Mutations in a minibinder for a winged helix-turn-helix regulator

The target is a winged helix-turn-helix transcriptional regulator from Fibrobacter sp.

Target sequence: MALMDEIINIAKALSDSNRIRILLALRKQELCVCRIIEILNLAPSTVSKHIAVLKNAGLVESRKEEKWIYYQLPDSAKRSKNIQSALDWIIGSLSADPRIIQDSEKLLKILRQSPETICKKRVERKKRQQKKRGIN

Starting binder sequence: NNYNFTAEQLVETLIDAAVNEFQVPYRIPSEVRARLAEKIENGQTEEAVRAGVEEFGLSEEQFEDLLELMQDLQQ

All structures and outcomes here are computed predictions, plausible but untested by experiment.

1. The first trial makes F5I/L73I/Q75S in the starting binder. Loop residue F5 rests against target A52 and N56, L73 in helix 4 also meets A52, and Q75 has no lasting contact. Predicted binding is far weaker. The model cannot place the variant reliably, so contacts cannot show which mutation is responsible.

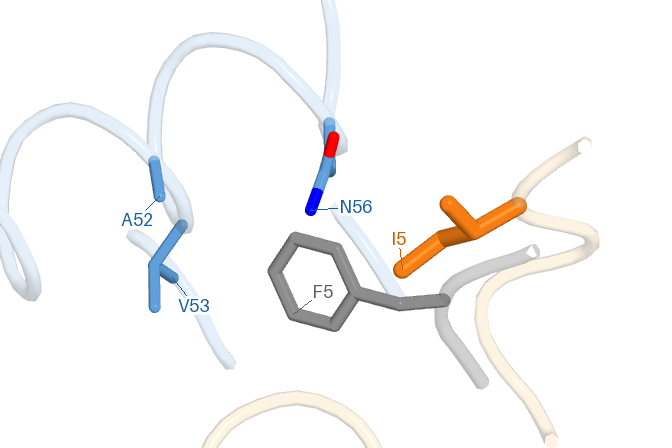
F5I beside target A52, V53 and N56, with the old side chain gray, the new one orange and target residues blue. Here and below, any dashes link polar atoms that lie close in one sampled model; the discussion ignores those that don't recur across predictions.

2. Q9W/E21Y/D72E changes two helices. In helix 1, Q9 hydrogen-bonds to target N56, while E21 lies against target P44 and S45 and hydrogen-bonds to S48; in helix 4, D72 touches target K49. Computed binding drops sharply. W9 reaches target K55 and Y21 reaches target V33 and I37, but E72 only grazes K49, and binder T13, L69 and L73 lose their packing. The larger rings may push the helices out of position.

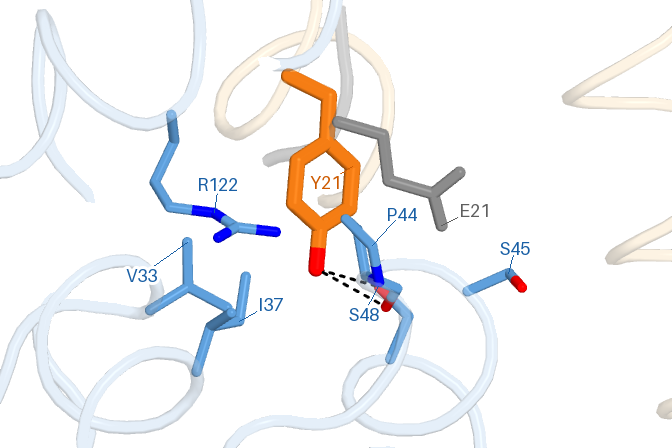
E21Y among target V33, I37, P44 and S48.

3. F5V/V19I replaces the ring on target A52 and N56 and enlarges the helix 1 valine touching target I69. The pair comes out far behind in the prediction, with no dependable binding position. Valine may be too short to stand in for the ring.

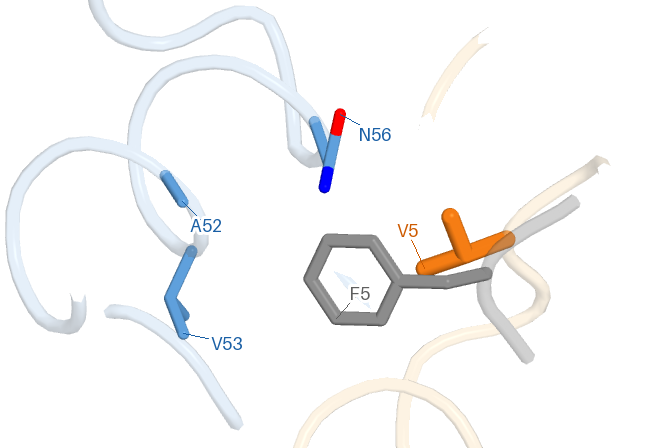
F5V with target A52, V53 and N56.

4. F5E/T13S alters two residues that meet target A52, from the opening loop and helix 1 respectively. It is predicted to be severely damaging. The docking is uncertain, but adding a charge and removing a methyl group plausibly both suit this nonpolar spot poorly.

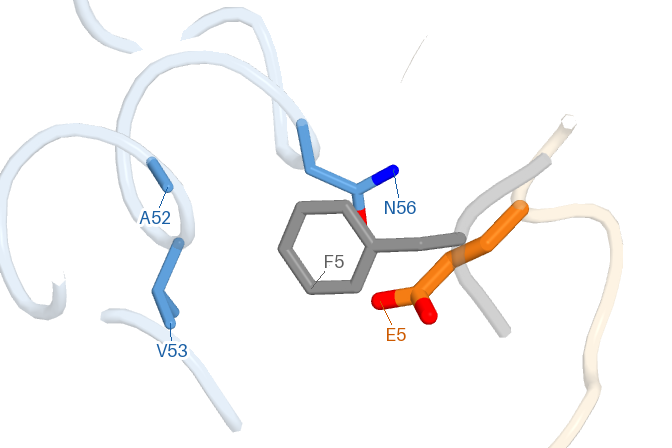
F5E overlaid on the baseline pose near target A52, V53 and N56.

5. Q23G/S59D affects two loops: Q23 brushes target R122 and V123, and S59 has no regular target partner. Computed binding goes up, and this becomes the baseline. Neither new residue holds a target contact, although binder L69 now reaches target S48. Glycine might ease the turn after helix 1, but the contacts do not clearly explain the gain.

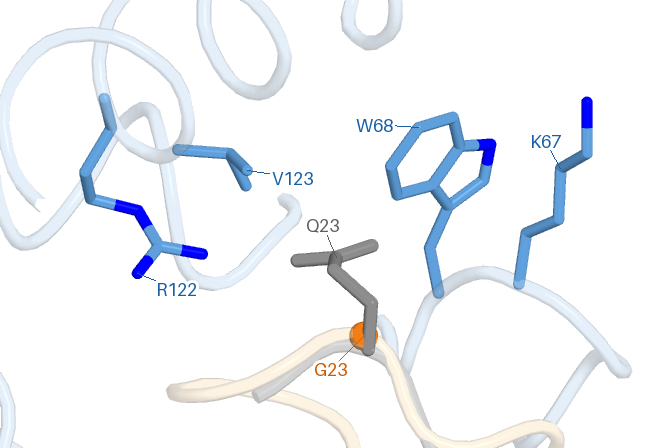
Q23G near target K67, W68, R122 and V123.

6. Y3F/I28S removes the hydroxyl from loop residue Y3, currently against target V53, and shrinks I28, a loop residue with no stable target contact. The variant comes out ahead in the prediction, and both mutations are carried forward. F3 meets target K12 as well as V53, while binder Y26 loses a hydrogen bond to target K64. A plain ring may fit better between the valine and the lysine's hydrocarbon stem, though I28S could also contribute.

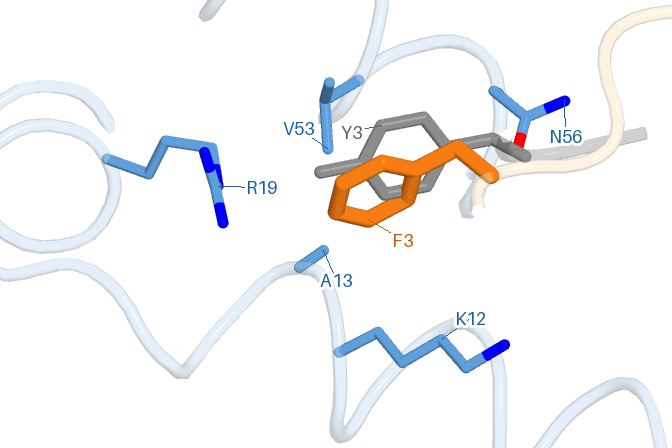
Y3F among target K12, A13, V53 and N56.

7. E21M/Q62D replaces E21, which contacts target P44, S45 and S48, and Q62 in helix 4, which grazes target Q130. Predicted binding is weaker. M21 keeps the P44 and S45 packing but lacks the S48 hydrogen bond, and D62 forms a salt bridge with target K126. Either the lost bond or aspartate's poor fit to helices could be the cost.

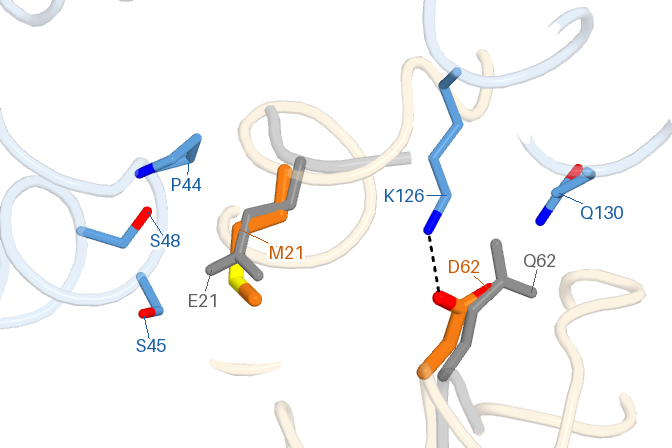
E21M and Q62D with target P44, S45, S48, K126 and Q130.

8. N1Q/Q62D lengthens the binder's first residue, in slight contact with target K12, and again changes the glutamine near target Q130. Computed binding falls steeply. Q1 finds no steady partner, and although D62 pairs with target K126, binder D72 loses its salt bridge to target K49. Helix 4 may be making an unfavorable trade between ion pairs.

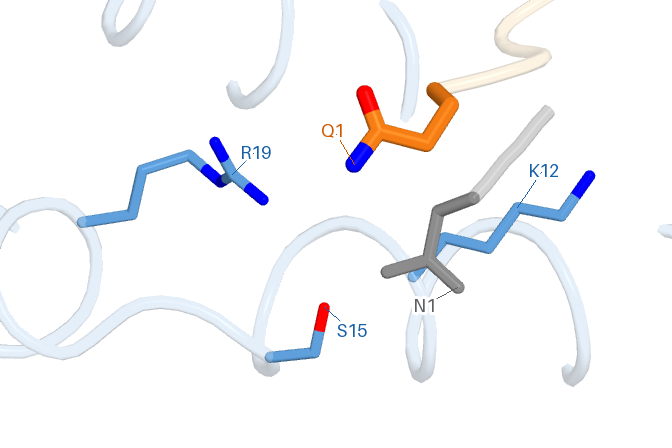
N1Q near target K12, S15 and R19.

9. In K39M/Q62D, the change beside target Q130 accompanies one at K39, a helix 2 residue with no persistent target contact. The prediction puts this well behind the baseline. The bridge to target K126 returns and binder E21 gains a hydrogen bond to the backbone of target S45, but binder L69 leaves target S48. These small shifts do not account for so large a loss.

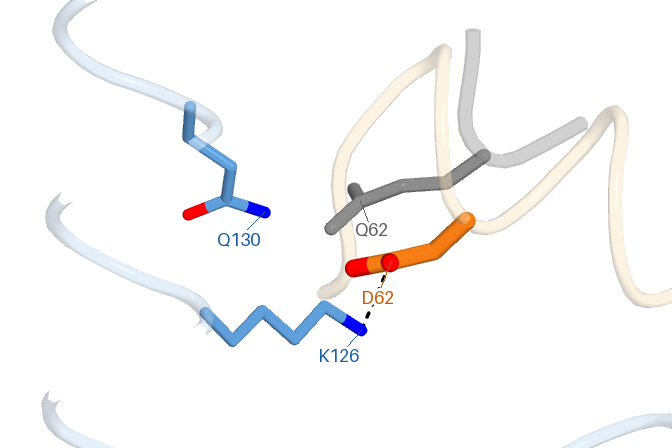
Q62D with target K126 and Q130.

10. E12D/T13W changes neighbors in helix 1: E12 forms salt bridges with target K55 and K64, and T13 sits on target A52. Predicted binding is much weaker. D12 retains only the K64 bridge. W13 still meets A52 and hydrogen-bonds to target S48, while binder E21 loses its hold on S45 and S48. The shorter acid probably lacks reach, and the indole may crowd E21.

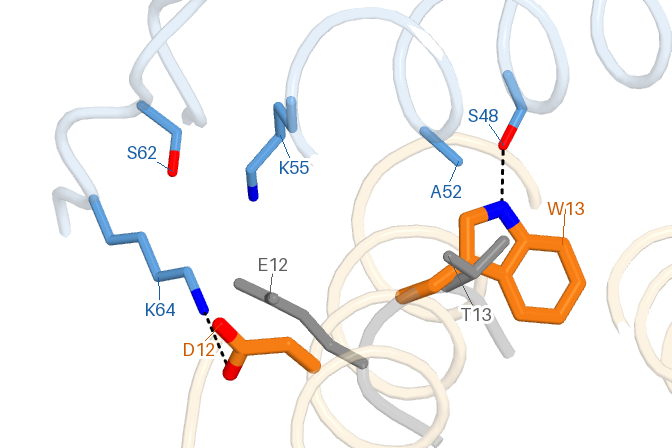
E12D and T13W beside target S48, A52, K55 and K64.

11. N1Q/T45I/Q62D revisits the residues skimming target K12 and Q130 and adds T45 in helix 3, which has no consistent target partner. The combination is predicted to be very damaging. Yet contacts are added, including a hydrogen bond from Q1 to target S15 and the D62 bridge to target K126, so they leave the result unexplained. Q62D recurs in losing variants, making it suspect, though it is not tested alone.

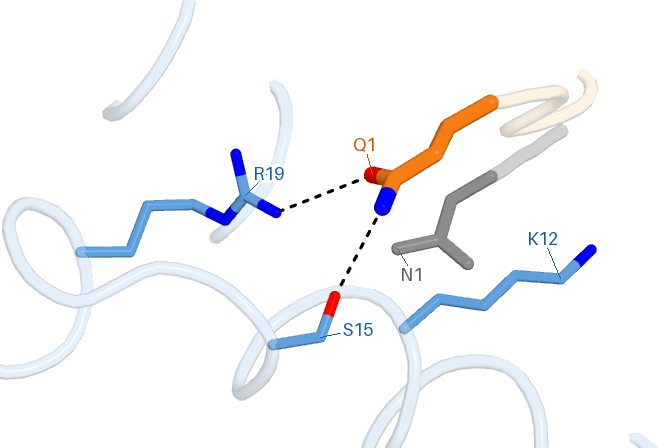
N1Q alongside target K12, S15 and R19.

12. N1Q/Y26E/L69P involves N1, near target K12; loop residue Y26, which lies on target K64 and E66 and shares a backbone hydrogen bond with E66; and L69 in helix 4, against target S48 and K49. Computed binding goes down a long way. Q1 meets K12, but E26 keeps only K64 and P69 only K49. Losing the ring likely loosens the loop, and proline may distort the helix.

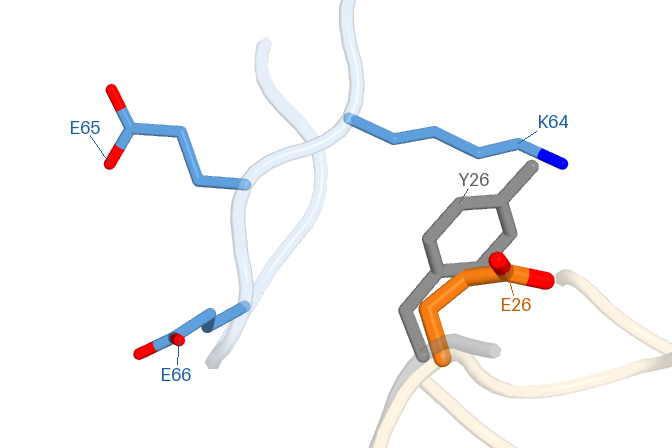
Y26E beside target K64, E65 and E66.

13. N20R/L73N replaces N20 in helix 1, which touches target V33 and hydrogen-bonds to Y71, and L73, which leans on target K49 and A52. The variant lands far behind in the prediction. No reliable complex emerges; arginine may be too long for its site, and asparagine gives up leucine's nonpolar surface.

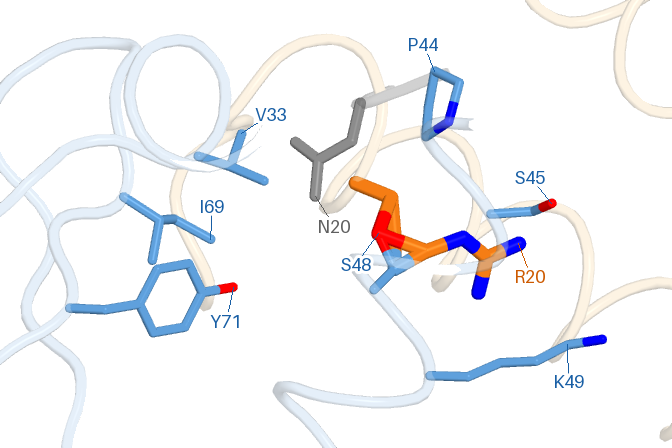
N20R with target V33, S48, I69 and Y71.

14. F3H/L69F changes the ring on target K12 and V53 and the leucine on target S48 and K49. Predicted binding weakens greatly. Both replacements keep those partners, while binder T13 loses target A52. Histidine may be too polar here, or the bulkier F69 may lift helix 1 away.

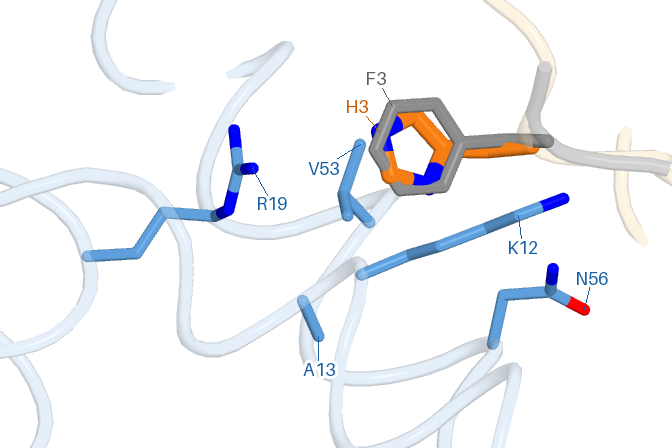
F3H among target K12, V53 and N56.

15. F5W/E21Q/L69W enlarges F5, on target A52, V53 and N56, and L69, on target S48 and K49, and neutralizes E21, which hydrogen-bonds to S48. The set is predicted to be highly damaging. W5 keeps its partners and W69 adds a hydrogen bond to the backbone of target S45. However, Q21 lacks the S48 bond, and binder T13, Y26 and D72 lose packing, suggesting that the indoles disturb the wider fit.

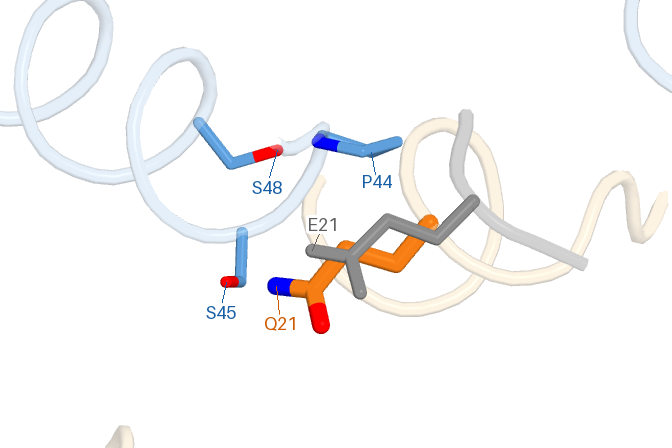
E21Q with target P44, S45 and S48.

16. N2W/E21M/V53A changes loop residue N2, whose backbone hydrogen-bonds to target K12; E21, on target P44, S45 and S48; and the binder's own V53 in helix 3, which has no steady target contact. Predicted binding is stronger, making this the baseline. W2 keeps the backbone bond and adds packing against K12, while M21 covers P44 and S45 without the S48 bond. Binder L69 shifts from target S48 to S45, and D72 and L73 shed some packing. Added nonpolar contact may outweigh these losses, but no single mutation can be credited.

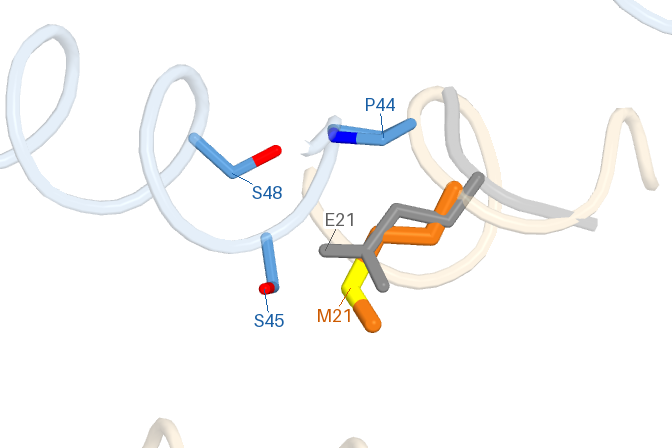
E21M beside target P44, S45 and S48.

17. N4L/F5W/D16W replaces loop residue N4, which skims target N9, K12 and N56; F5, on target A52, V53 and N56; and D16 in helix 1, which forms salt bridges with target K55 and K64 and touches I69. Computed binding plunges, and the model finds no convincing placement. Tryptophan cannot supply the charge that pairs with the lysines, which may be part of the cause.

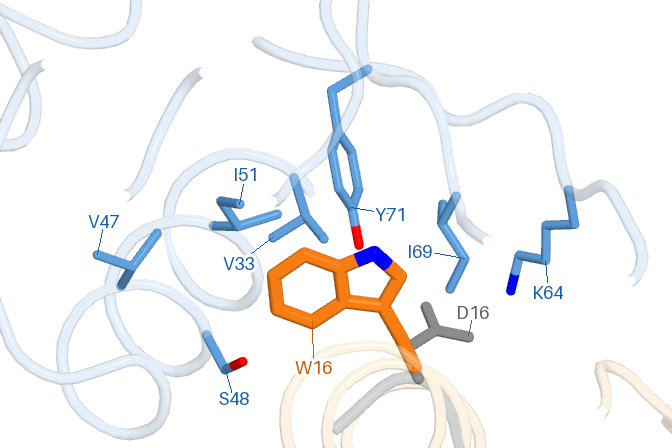
D16W overlaid on the baseline pose near target I51, K64, I69 and Y71.

18. F3Y/F5M/M21K alters F3, on target K12 and V53; F5, on target A52, V53 and N56; and M21, on target P44 and S45. It comes out far behind in the prediction, without a trustworthy bound arrangement. Losing a ring and adding polarity at the other two sites may weaken hydrophobic packing.

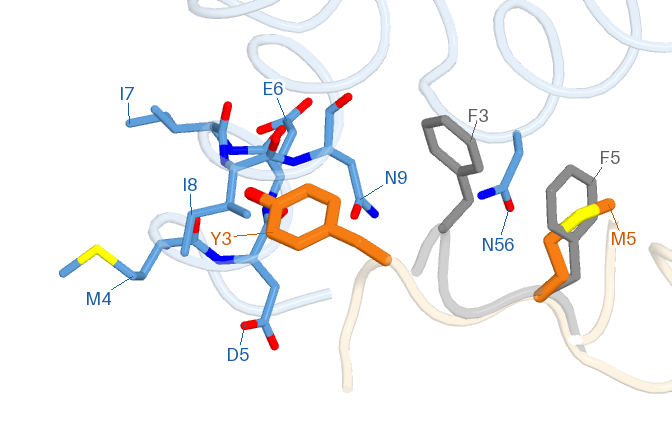
F3Y and F5M overlaid on the baseline pose, with target M4, I8, N9 and N56.

The best design is that of trial 16. It carries N2W/Y3F/E21M/Q23G/I28S/V53A/S59D, and its predicted binding is far stronger than that of the starting binder.

Final binder sequence: NWFNFTAEQLVETLIDAAVNMFGVPYRSPSEVRARLAEKIENGQTEEAVRAGAEEFGLDEEQFEDLLELMQDLQQ

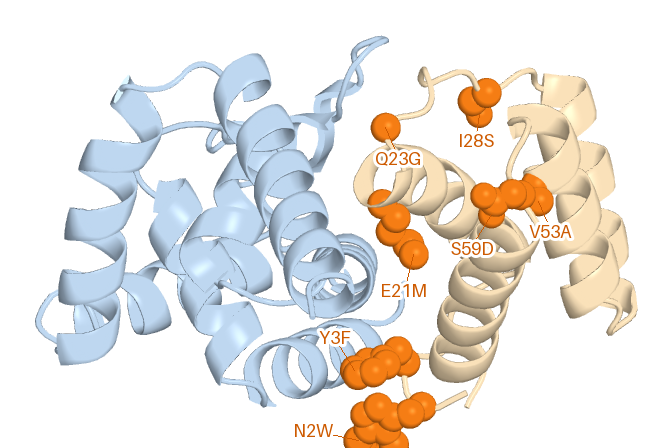
The final complex, with the target pale blue, the binder pale orange and side chains that differ from the start as orange spheres.

The predictions favor an aromatic opening loop: W2 on target K12, F3 on target K12 and V53, and F5 on target A52, V53 and N56. Every replacement of F5 fares much worse, though always in company with other mutations.

Along helix 1, they favor the acids E12 and D16 facing target K55 and K64, a small T13 over target A52, and the amides Q9 and N20 hydrogen-bonding to target N56 and Y71 respectively. Nonpolar V19 meets target I69, and M21 covers target P44 and S45, where a hydrogen bond to S48 appears dispensable. The ring of Y26 holds the following loop against target K64 and E66. In helix 4, leucines at 69 and 73 and an acid at 72 gather around target K49.

Judging from combined mutations, the predictions disfavor bulkier side chains on the contact faces of helices 1 and 4, proline within helix 4, a more polar ring at binder position 3, and aspartate at binder position 62 despite its salt bridge. An added contact often accompanies weaker predicted binding, so it needs weighing against what the rest of the interface loses.